Variants of a minibinder against a thioesterase domain-containing protein

The target, a thioesterase domain-containing protein: MTEDALAYVQRRGLGALAEKMAIEMLEFTIERAVARMPVAGNTQPADLLHGGAYMVLGESLGSMSANLHAGEGRLAVGIEINASHTRSATSGYVTGVCTPIHLGRTLTTHEIAVTDDQGRHCSTIRITNLIKER

The starting minibinder: MKRFRVDLIVPEGGIVHHAIVVAEYVENEDGTYDATLFADYYGYRDGELDEEHNSGIFHLYDIESEADLIEAAEDLAASSIARYR

Here is the predicted structure of the unmutated complex.
Amino acid sequence: MTEDALAYVQRRGLGALAEKMAIEMLEFTIERAVARMPVAGNTQPADLLHGGAYMVLGESLGSMSANLHAGEGRLAVGIEINASHTRSATSGYVTGVCTPIHLGRTLTTHEIAVTDDQGRHCSTIRITNLIKER
Amino acid sequence: MKRFRVDLIVPEGGIVHHAIVVAEYVENEDGTYDATLFADYYGYRDGELDEEHNSGIFHLYDIESEADLIEAAEDLAASSIARYR
Repeated sequence: MTEDALAYVQRRGLGALAEKMAIEMLEFTIERAVARMPVAGNTQPADLLHGGAYMVLGESLGSMSANLHAGEGRLAVGIEINASHTRSATSGYVTGVCTPIHLGRTLTTHEIAVTDDQGRHCSTIRITNLIKER
Repeated sequence: MKRFRVDLIVPEGGIVHHAIVVAEYVENEDGTYDATLFADYYGYRDGELDEEHNSGIFHLYDIESEADLIEAAEDLAASSIARYR
């Protein structure tokens, strides 16, 4: 998927969970992936963006990035994800920026920095993917 | 249960980065492997320990070969150094 990976992902979709959460991919290359997610519809009982929603945003970005690296005939499977949430989001969108920490043949690690509409940092997420033969 | 250890040592800019990954693994009935990888990072400045991090514990399933396990451990060691340098 080398020539317009973003168009491919936008046509294929991110899967049912990401679709329910209205996650949208905005940029998609091996070195950088960007997606946004509305706060509305993804809140916890106190009307803050759910901490778990950050994790789905991060998982979506990291998994797609790892699969782009893995290429045809292989797939990336998420085996570990962690996060430190440091700021609440109450309205608008959050934006996740995914960059690789390490792109290996068998394991990859990505970091996702999530910011709110004012550019304030909300969460740091790290995900590790195992690369397997299809 | 079998185990092996990977050390990756990278000197850079007055710091020596040392990642250690210990793998403990078993062979499944179908010839694949399940493993647990334990990753740690140590940074030395001027020969003295400057920082130390537990980089995590990772559970791998249905790995096709021991060579793939070694490669995964090497990738994890590289990731640990990249994370903290």

All structures and binding outcomes described here are computed predictions, and none has been measured in an experiment.

The first variant pairs p.Pro11Ser, in the binder's first strand, with p.Glu64Asp, in a loop. Pro11 has no stable contact with the target, and Glu64 only grazes target Glu133. Computed binding is essentially unchanged, so the starting design remains the incumbent. Neither new residue holds a contact, which suggests that both are too peripheral to matter much.

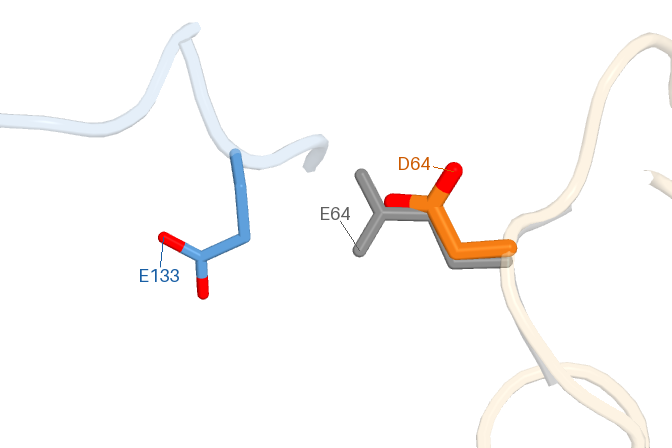
The p.Glu64Asp mutation near target Glu133, with the old side chain in gray, the new one in orange and the target in blue. In every panel, a dashed line is a polar contact in that particular model; a bond that most other predictions lack is treated as absent in the text.

Next, p.Asp68Tyr replaces an aspartate in the binder's helix that forms a salt bridge with target Arg105. The variant ranks about level with the incumbent and is not kept. The tyrosine lies against target Thr106 and Leu130 and hydrogen bonds to the backbone of Ile131, plausibly a fair exchange for the lost charge pair.

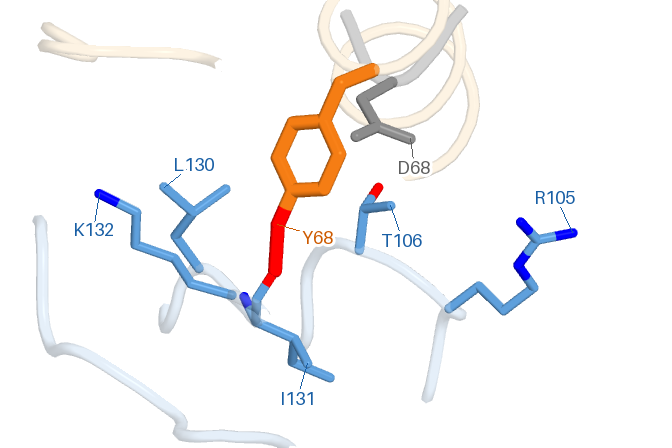
The p.Asp68Tyr mutation with target Arg105, Thr106, Leu130, Ile131 and Lys132.

With p.Asp68Trp, the same partner of target Arg105 becomes tryptophan. Predicted affinity falls. The binder can no longer be placed reliably on the target, so there are no contacts to interpret, though the bulky indole may fit poorly where a tyrosine ring is accommodated.

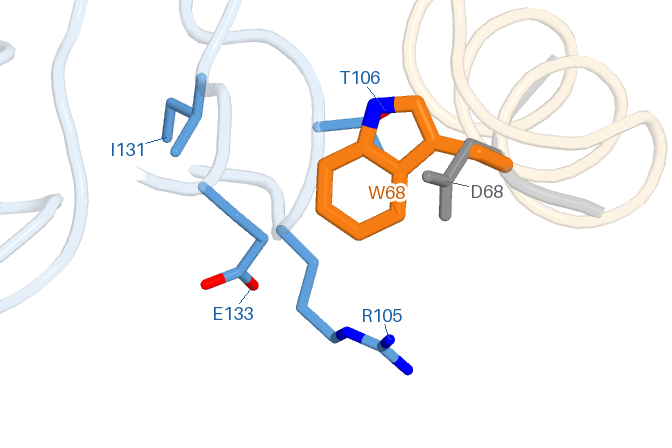
The p.Asp68Trp mutation with target Arg105, Thr106, Ile131 and Glu133.

The mutation p.Asp68Glu keeps the charge that pairs with target Arg105 but sets it one methylene farther out. Computed binding holds steady, and the incumbent stays. The glutamate merely brushes target Thr106 and Ile131 and makes no salt bridge, so the original bridge probably contributes little.

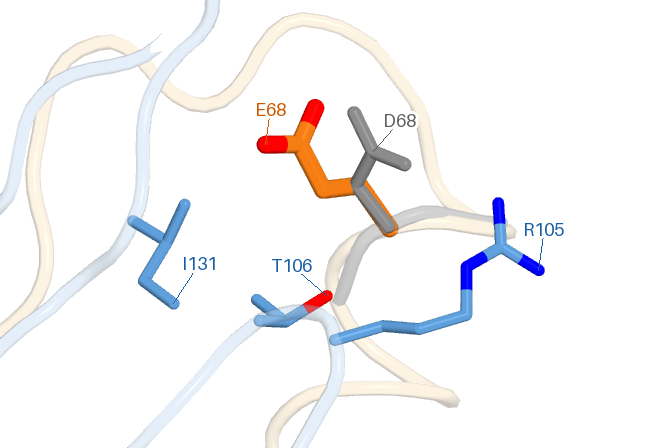
The p.Asp68Glu mutation beside target Arg105, Thr106 and Ile131.

One helical turn along, p.Glu71Gln neutralizes a residue that rests against target Arg105, forms a salt bridge with it and hydrogen bonds to Thr106. This variant scores about the same as the incumbent and is set aside. The glutamine still lies against both target residues, but the salt bridges from binder positions 68 and 71 are gone. Charge pairing with Arg105 therefore looks dispensable, as it often is on an exposed surface.

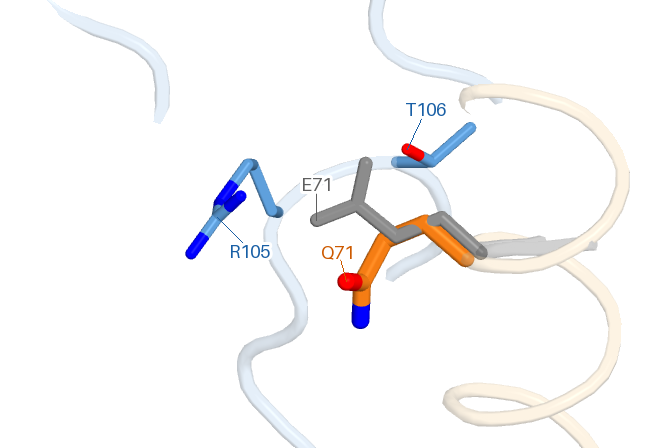
The p.Glu71Gln mutation beside target Arg105 and Thr106.

In p.Ala72Val, a small helix residue touching target Thr106 and Leu107 gains two methyl groups. Predicted affinity rises, and the variant becomes the incumbent. Val72 reaches target Leu130, while binder Leu76 settles against target Leu107 and binder Asp75 gains a hydrogen bond to target Thr106. The binder's fourth strand gives up some contact, with Leu60 and Ile63 easing off target Leu130 and Tyr61 losing its backbone hydrogen bond to target Lys132. Better hydrophobic packing along the helix seems to outweigh those losses.

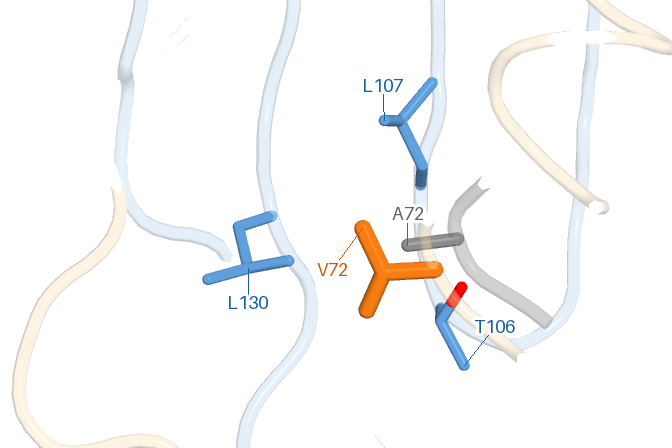
The p.Ala72Val mutation among target Thr106, Leu107 and Leu130.

Then p.Val72Trp puts the largest side chain in place of the valine that contacts target Leu130. Computed binding goes down sharply. No dependable bound arrangement emerges, and a likely explanation is that an indole cannot fit between the helix and the target.

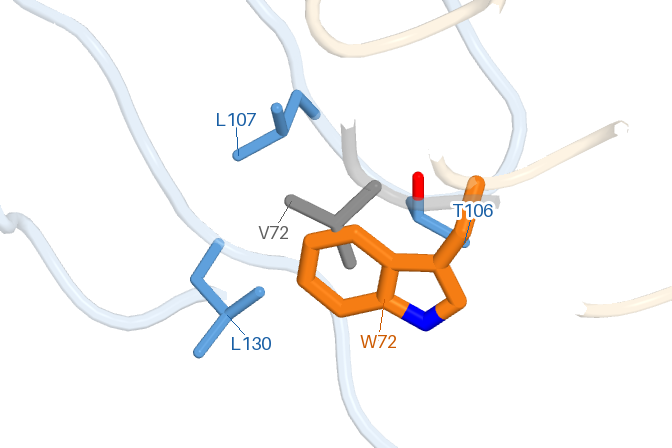
The p.Val72Trp mutation among target Thr106, Leu107 and Leu130.

The following variant combines p.Ile63Met, in the fourth strand, with p.Val72Thr. Ile63 only skims target Leu130, whereas Val72 sits firmly against it. The pair ranks worse than the incumbent. Met63 stays marginal, Thr72 makes only glancing contact with target Thr106, Leu107 and Leu130, and binder Arg83 stops packing against target Arg126. Threonine has valine's shape with a hydroxyl for one methyl, so lost hydrophobic contact is a reasonable guess, but the two mutations are not separated.

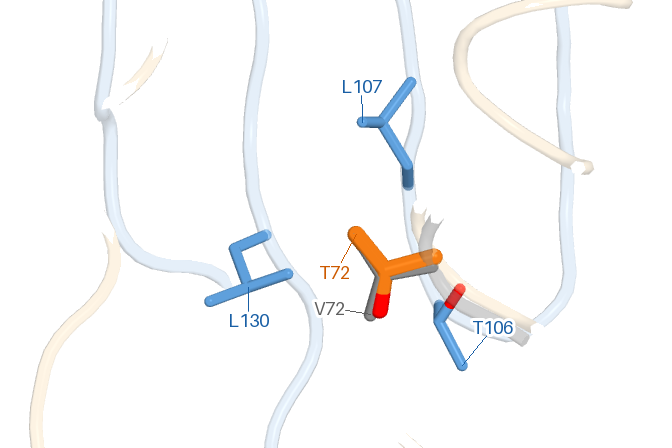
The p.Val72Thr mutation with target Thr106, Leu107 and Leu130.

Farther along the helix, p.Ser79Gln lengthens a residue that lies against target His102 and hydrogen bonds to Thr109. It is predicted to weaken binding greatly. The modelled complex is too uncertain to show new contacts. Serine presumably suits a close approach to the target's strands, where its hydroxyl reaches a partner and a longer amide lacks room.

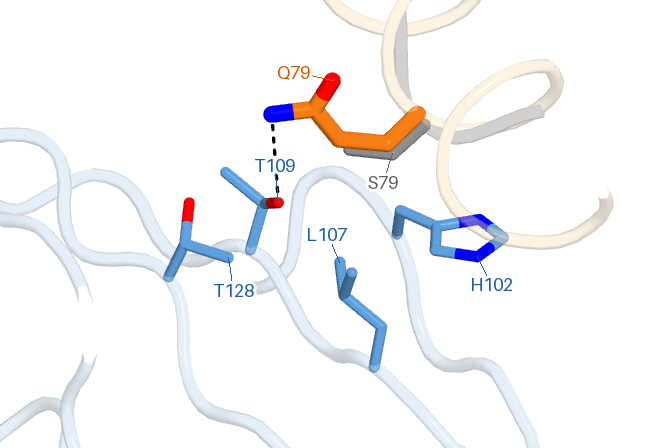
The p.Ser79Gln mutation with target His102, Leu107, Thr109 and Thr128.

With p.Val72Leu, the side chain facing target Leu130 stays aliphatic and grows by one carbon. The variant scores far below the incumbent. It yields no trustworthy placement of the binder, so I can only infer that leucine's extra reach or different branching fits poorly.

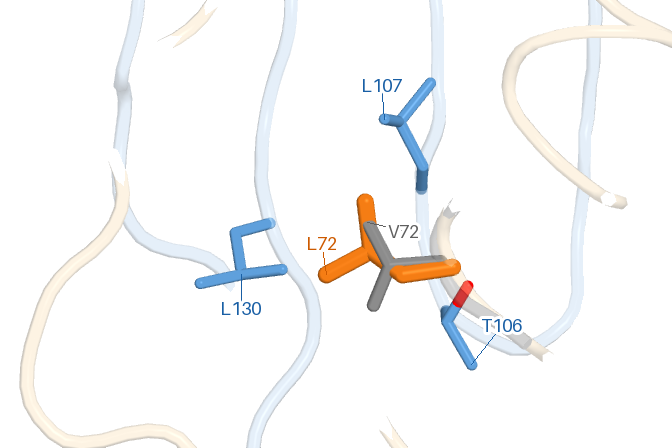
The p.Val72Leu mutation among target Thr106, Leu107 and Leu130.

Near the end of the helix, p.Arg83Ile replaces an arginine that lies against target Arg126, with the two positive charges close together. Computed binding goes up, making this the incumbent, with both Val72 and Ile83. The isoleucine packs against target Ile101, Thr109 and Arg126, and binder Tyr61 regains its backbone hydrogen bond to target Lys132. Relief of charge repulsion and added nonpolar contact probably both contribute.

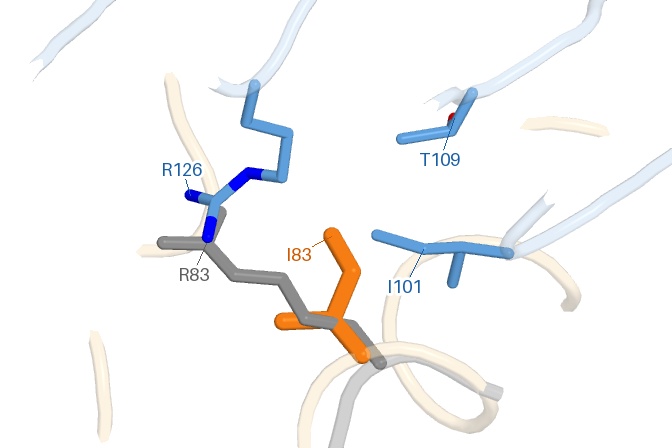
The p.Arg83Ile mutation with target Ile101, Thr109 and Arg126.

The next variant carries p.Leu60Thr in the fourth strand and p.Ala82Ile in the helix. Leu60 lightly touches target Ile79 and Leu130, and Ala82 rests on target Ile101. Predicted affinity falls steeply. Yet Thr60 packs against target Leu130, Ile82 meets target Ile101 and His102, and binder Asp62 and Asp68 gain salt bridges to target Lys132 and Arg105, respectively. Binder Ile83 does lose target Thr109, but the contacts do not explain so large a drop, and neither mutation can be singled out.

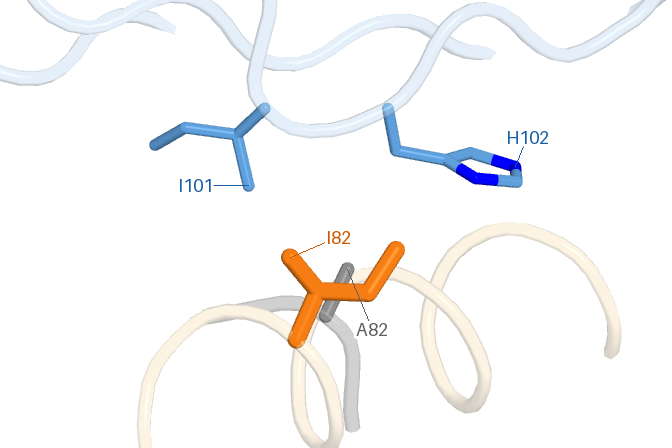
The p.Ala82Ile mutation beside target Ile101 and His102.

Now p.Val72Leu appears on the Ile83 background, again replacing the valine against target Leu130. It ranks worse than the incumbent. This time the complex can be read: the leucine still contacts Leu130, but binder Tyr61 loses its backbone hydrogen bond to target Lys132. The longer side chain may hold the neighboring strand away from the target.

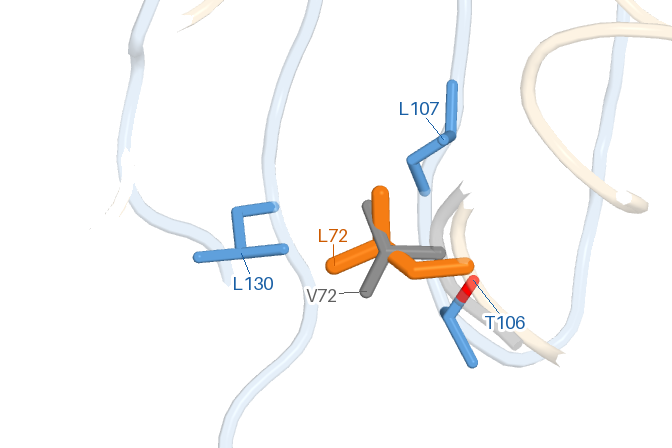
The p.Val72Leu mutation with target Thr106, Leu107 and Leu130.

The single mutation p.Leu60Val shortens the strand residue that skims target Ile79 and Leu130. Predicted affinity hardly moves, and the incumbent is retained. Valine, whose branching suits a strand, packs more definitely against Leu130, though apparently not enough to count on its own.

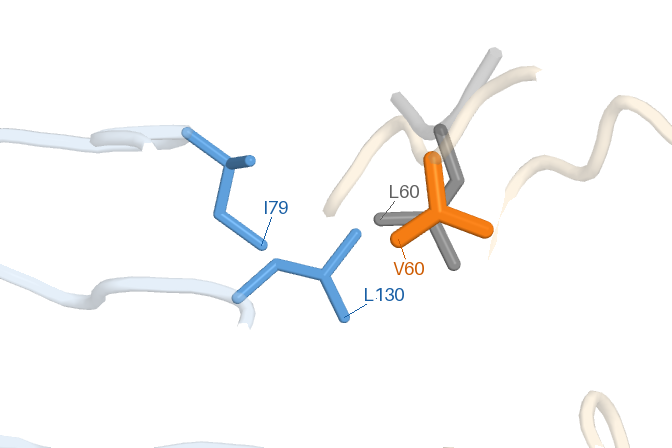
The p.Leu60Val mutation beside target Ile79 and Leu130.

Then p.Leu60Val comes together with p.Asp68Tyr. In the incumbent, Leu60 has its light contact with target Ile79 and Leu130, and Asp68 no longer has a stable partner. The combination is predicted to strengthen binding, and both mutations are carried forward. Val60 packs against target Leu130, while Tyr68 lies on target Thr106 and hydrogen bonds to Arg74 and the backbone of Ile131. Each mutation was neutral alone, so they may cooperate around this stretch of the target. However, the tyrosine was tested alone only on the starting design, and its benefit could instead depend on Val72 or Ile83.

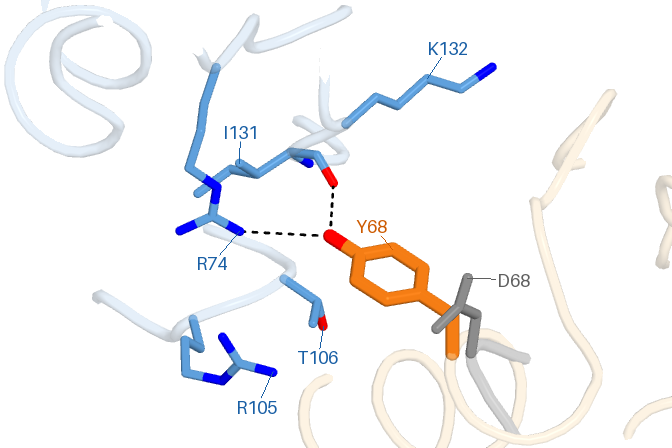
The p.Asp68Tyr mutation with target Arg74, Arg105, Thr106, Ile131 and Lys132.

Another pair joins p.Phe58Leu to p.Ala82Ile. Phe58, in the fourth strand, covers target Ile79, Glu80 and Thr128, and Ala82 sits on target Ile101. Computed binding goes down a long way. Leu58 fails to reach Glu80, and Ile82 adds contact with target His102. Amid other shifts, binder Tyr68 loses its hydrogen bond to target Arg74 and binder Leu76 leaves target Leu107. Losing the broad aromatic ring could be responsible, as could crowding by Ile82, which has now appeared in two steep declines but never alone.

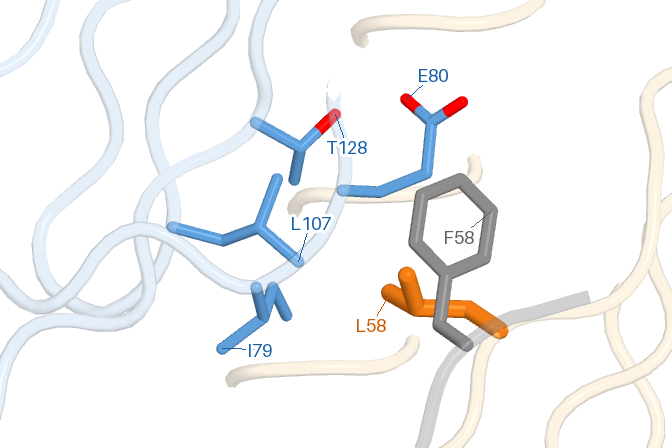
The p.Phe58Leu mutation with target Ile79, Glu80, Leu107 and Thr128.

In p.Ala78Arg, a helix residue just within reach of target His102 becomes long and charged. The variant scores on a par with the incumbent and is not adopted. The arginine lies against His102, and the position is probably open enough to take a flexible side chain without much gain or penalty.

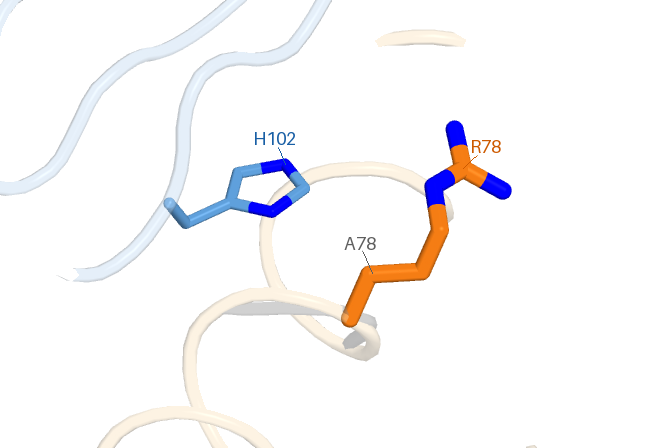
The p.Ala78Arg mutation beside target His102.

The mutations p.Asp62Glu and p.Tyr68Arg arrive together. Asp62 grazes target Lys132, while Tyr68 contacts target Thr106 and hydrogen bonds to Arg74 and the Ile131 backbone. Predicted affinity falls. Glu62 remains peripheral, and Arg68 keeps the Thr106 and Ile131 interactions but loses the bond to Arg74 and brings a positive charge near target Arg105. That makes position 68 the likelier cause, although it is not isolated here.

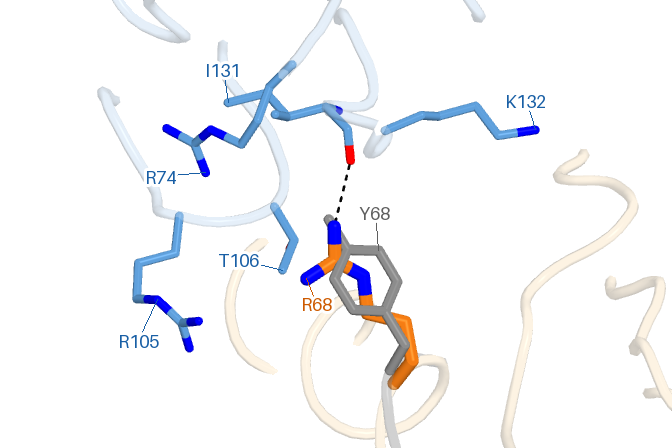
The p.Tyr68Arg mutation with target Arg74, Arg105, Thr106, Ile131 and Lys132.

With p.Ala82Tyr, an aromatic side chain replaces the methyl resting on target Ile101. The variant ranks worse than the incumbent. The tyrosine lies against target His102 instead of Ile101, and binder Tyr68 loses its hydrogen bond to target Arg74. The ring may be too large for the alanine's place and so nudge the helix.

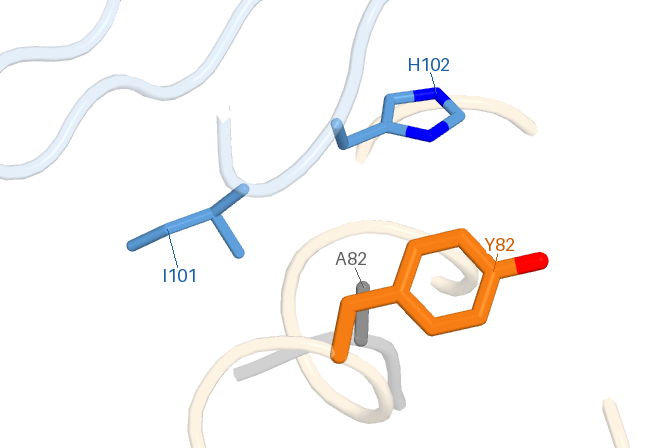
The p.Ala82Tyr mutation beside target Ile101 and His102.

The best design overall carries p.Leu60Val, p.Asp68Tyr, p.Ala72Val and p.Arg83Ile. It ranks far better than the start, and its interface is predicted with confidence.

Its sequence: MKRFRVDLIVPEGGIVHHAIVVAEYVENEDGTYDATLFADYYGYRDGELDEEHNSGIFHVYDIESEAYLIEVAEDLAASSIAIYR

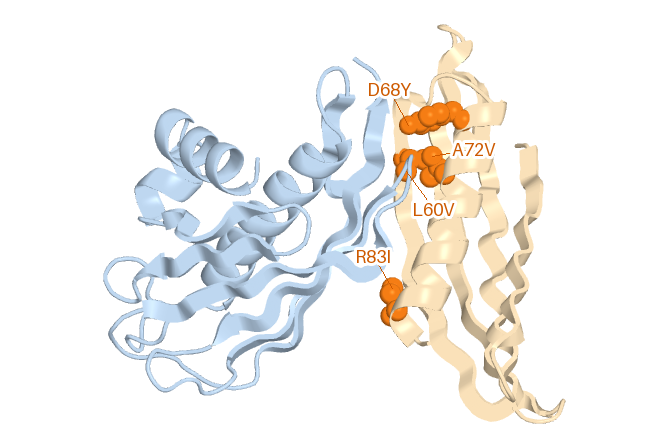
The whole final complex, with the target in pale blue, the binder in pale orange and the side chains that differ from the start as orange spheres.

Against this target, the predictions favor a helix laid closely along target residues Ile101 to Thr109, with a strand alongside that reaches Leu130 and Lys132. The clearest preferences on the binder are for compact, branched hydrophobic residues: valine at 72, against target Leu130, and isoleucine at 83, against target Ile101 and Arg126. Between them, small side chains are favored, with serine at 79 hydrogen bonding to target Thr109 and alanine at 82 resting on target Ile101. Tyrosine at 68, linking target Arg74 and the Ile131 backbone, is favored in combination with valine at 60.

The modelled interface also includes binder Asp75, which hydrogen bonds to target His102, Thr106 and the backbone from Arg105 to Leu107, as well as binder Leu76 on target Leu107 and the backbone bond from binder Tyr61 to target Lys132. These positions were not varied, so the case for keeping them is structural only. Binder Phe58 also seems worth keeping, though it was replaced only as part of a pair.

Salt bridges to target Arg105 and added bulk at binder position 78 do little for computed binding. The predictions argue against leucine or tryptophan at 72, tryptophan at 68, glutamine at 79 and tyrosine at 82. More tentatively, they also disfavor a polar residue at 72, other bulky residues at 82, and positive charge placed beside target Arg105 or Arg126.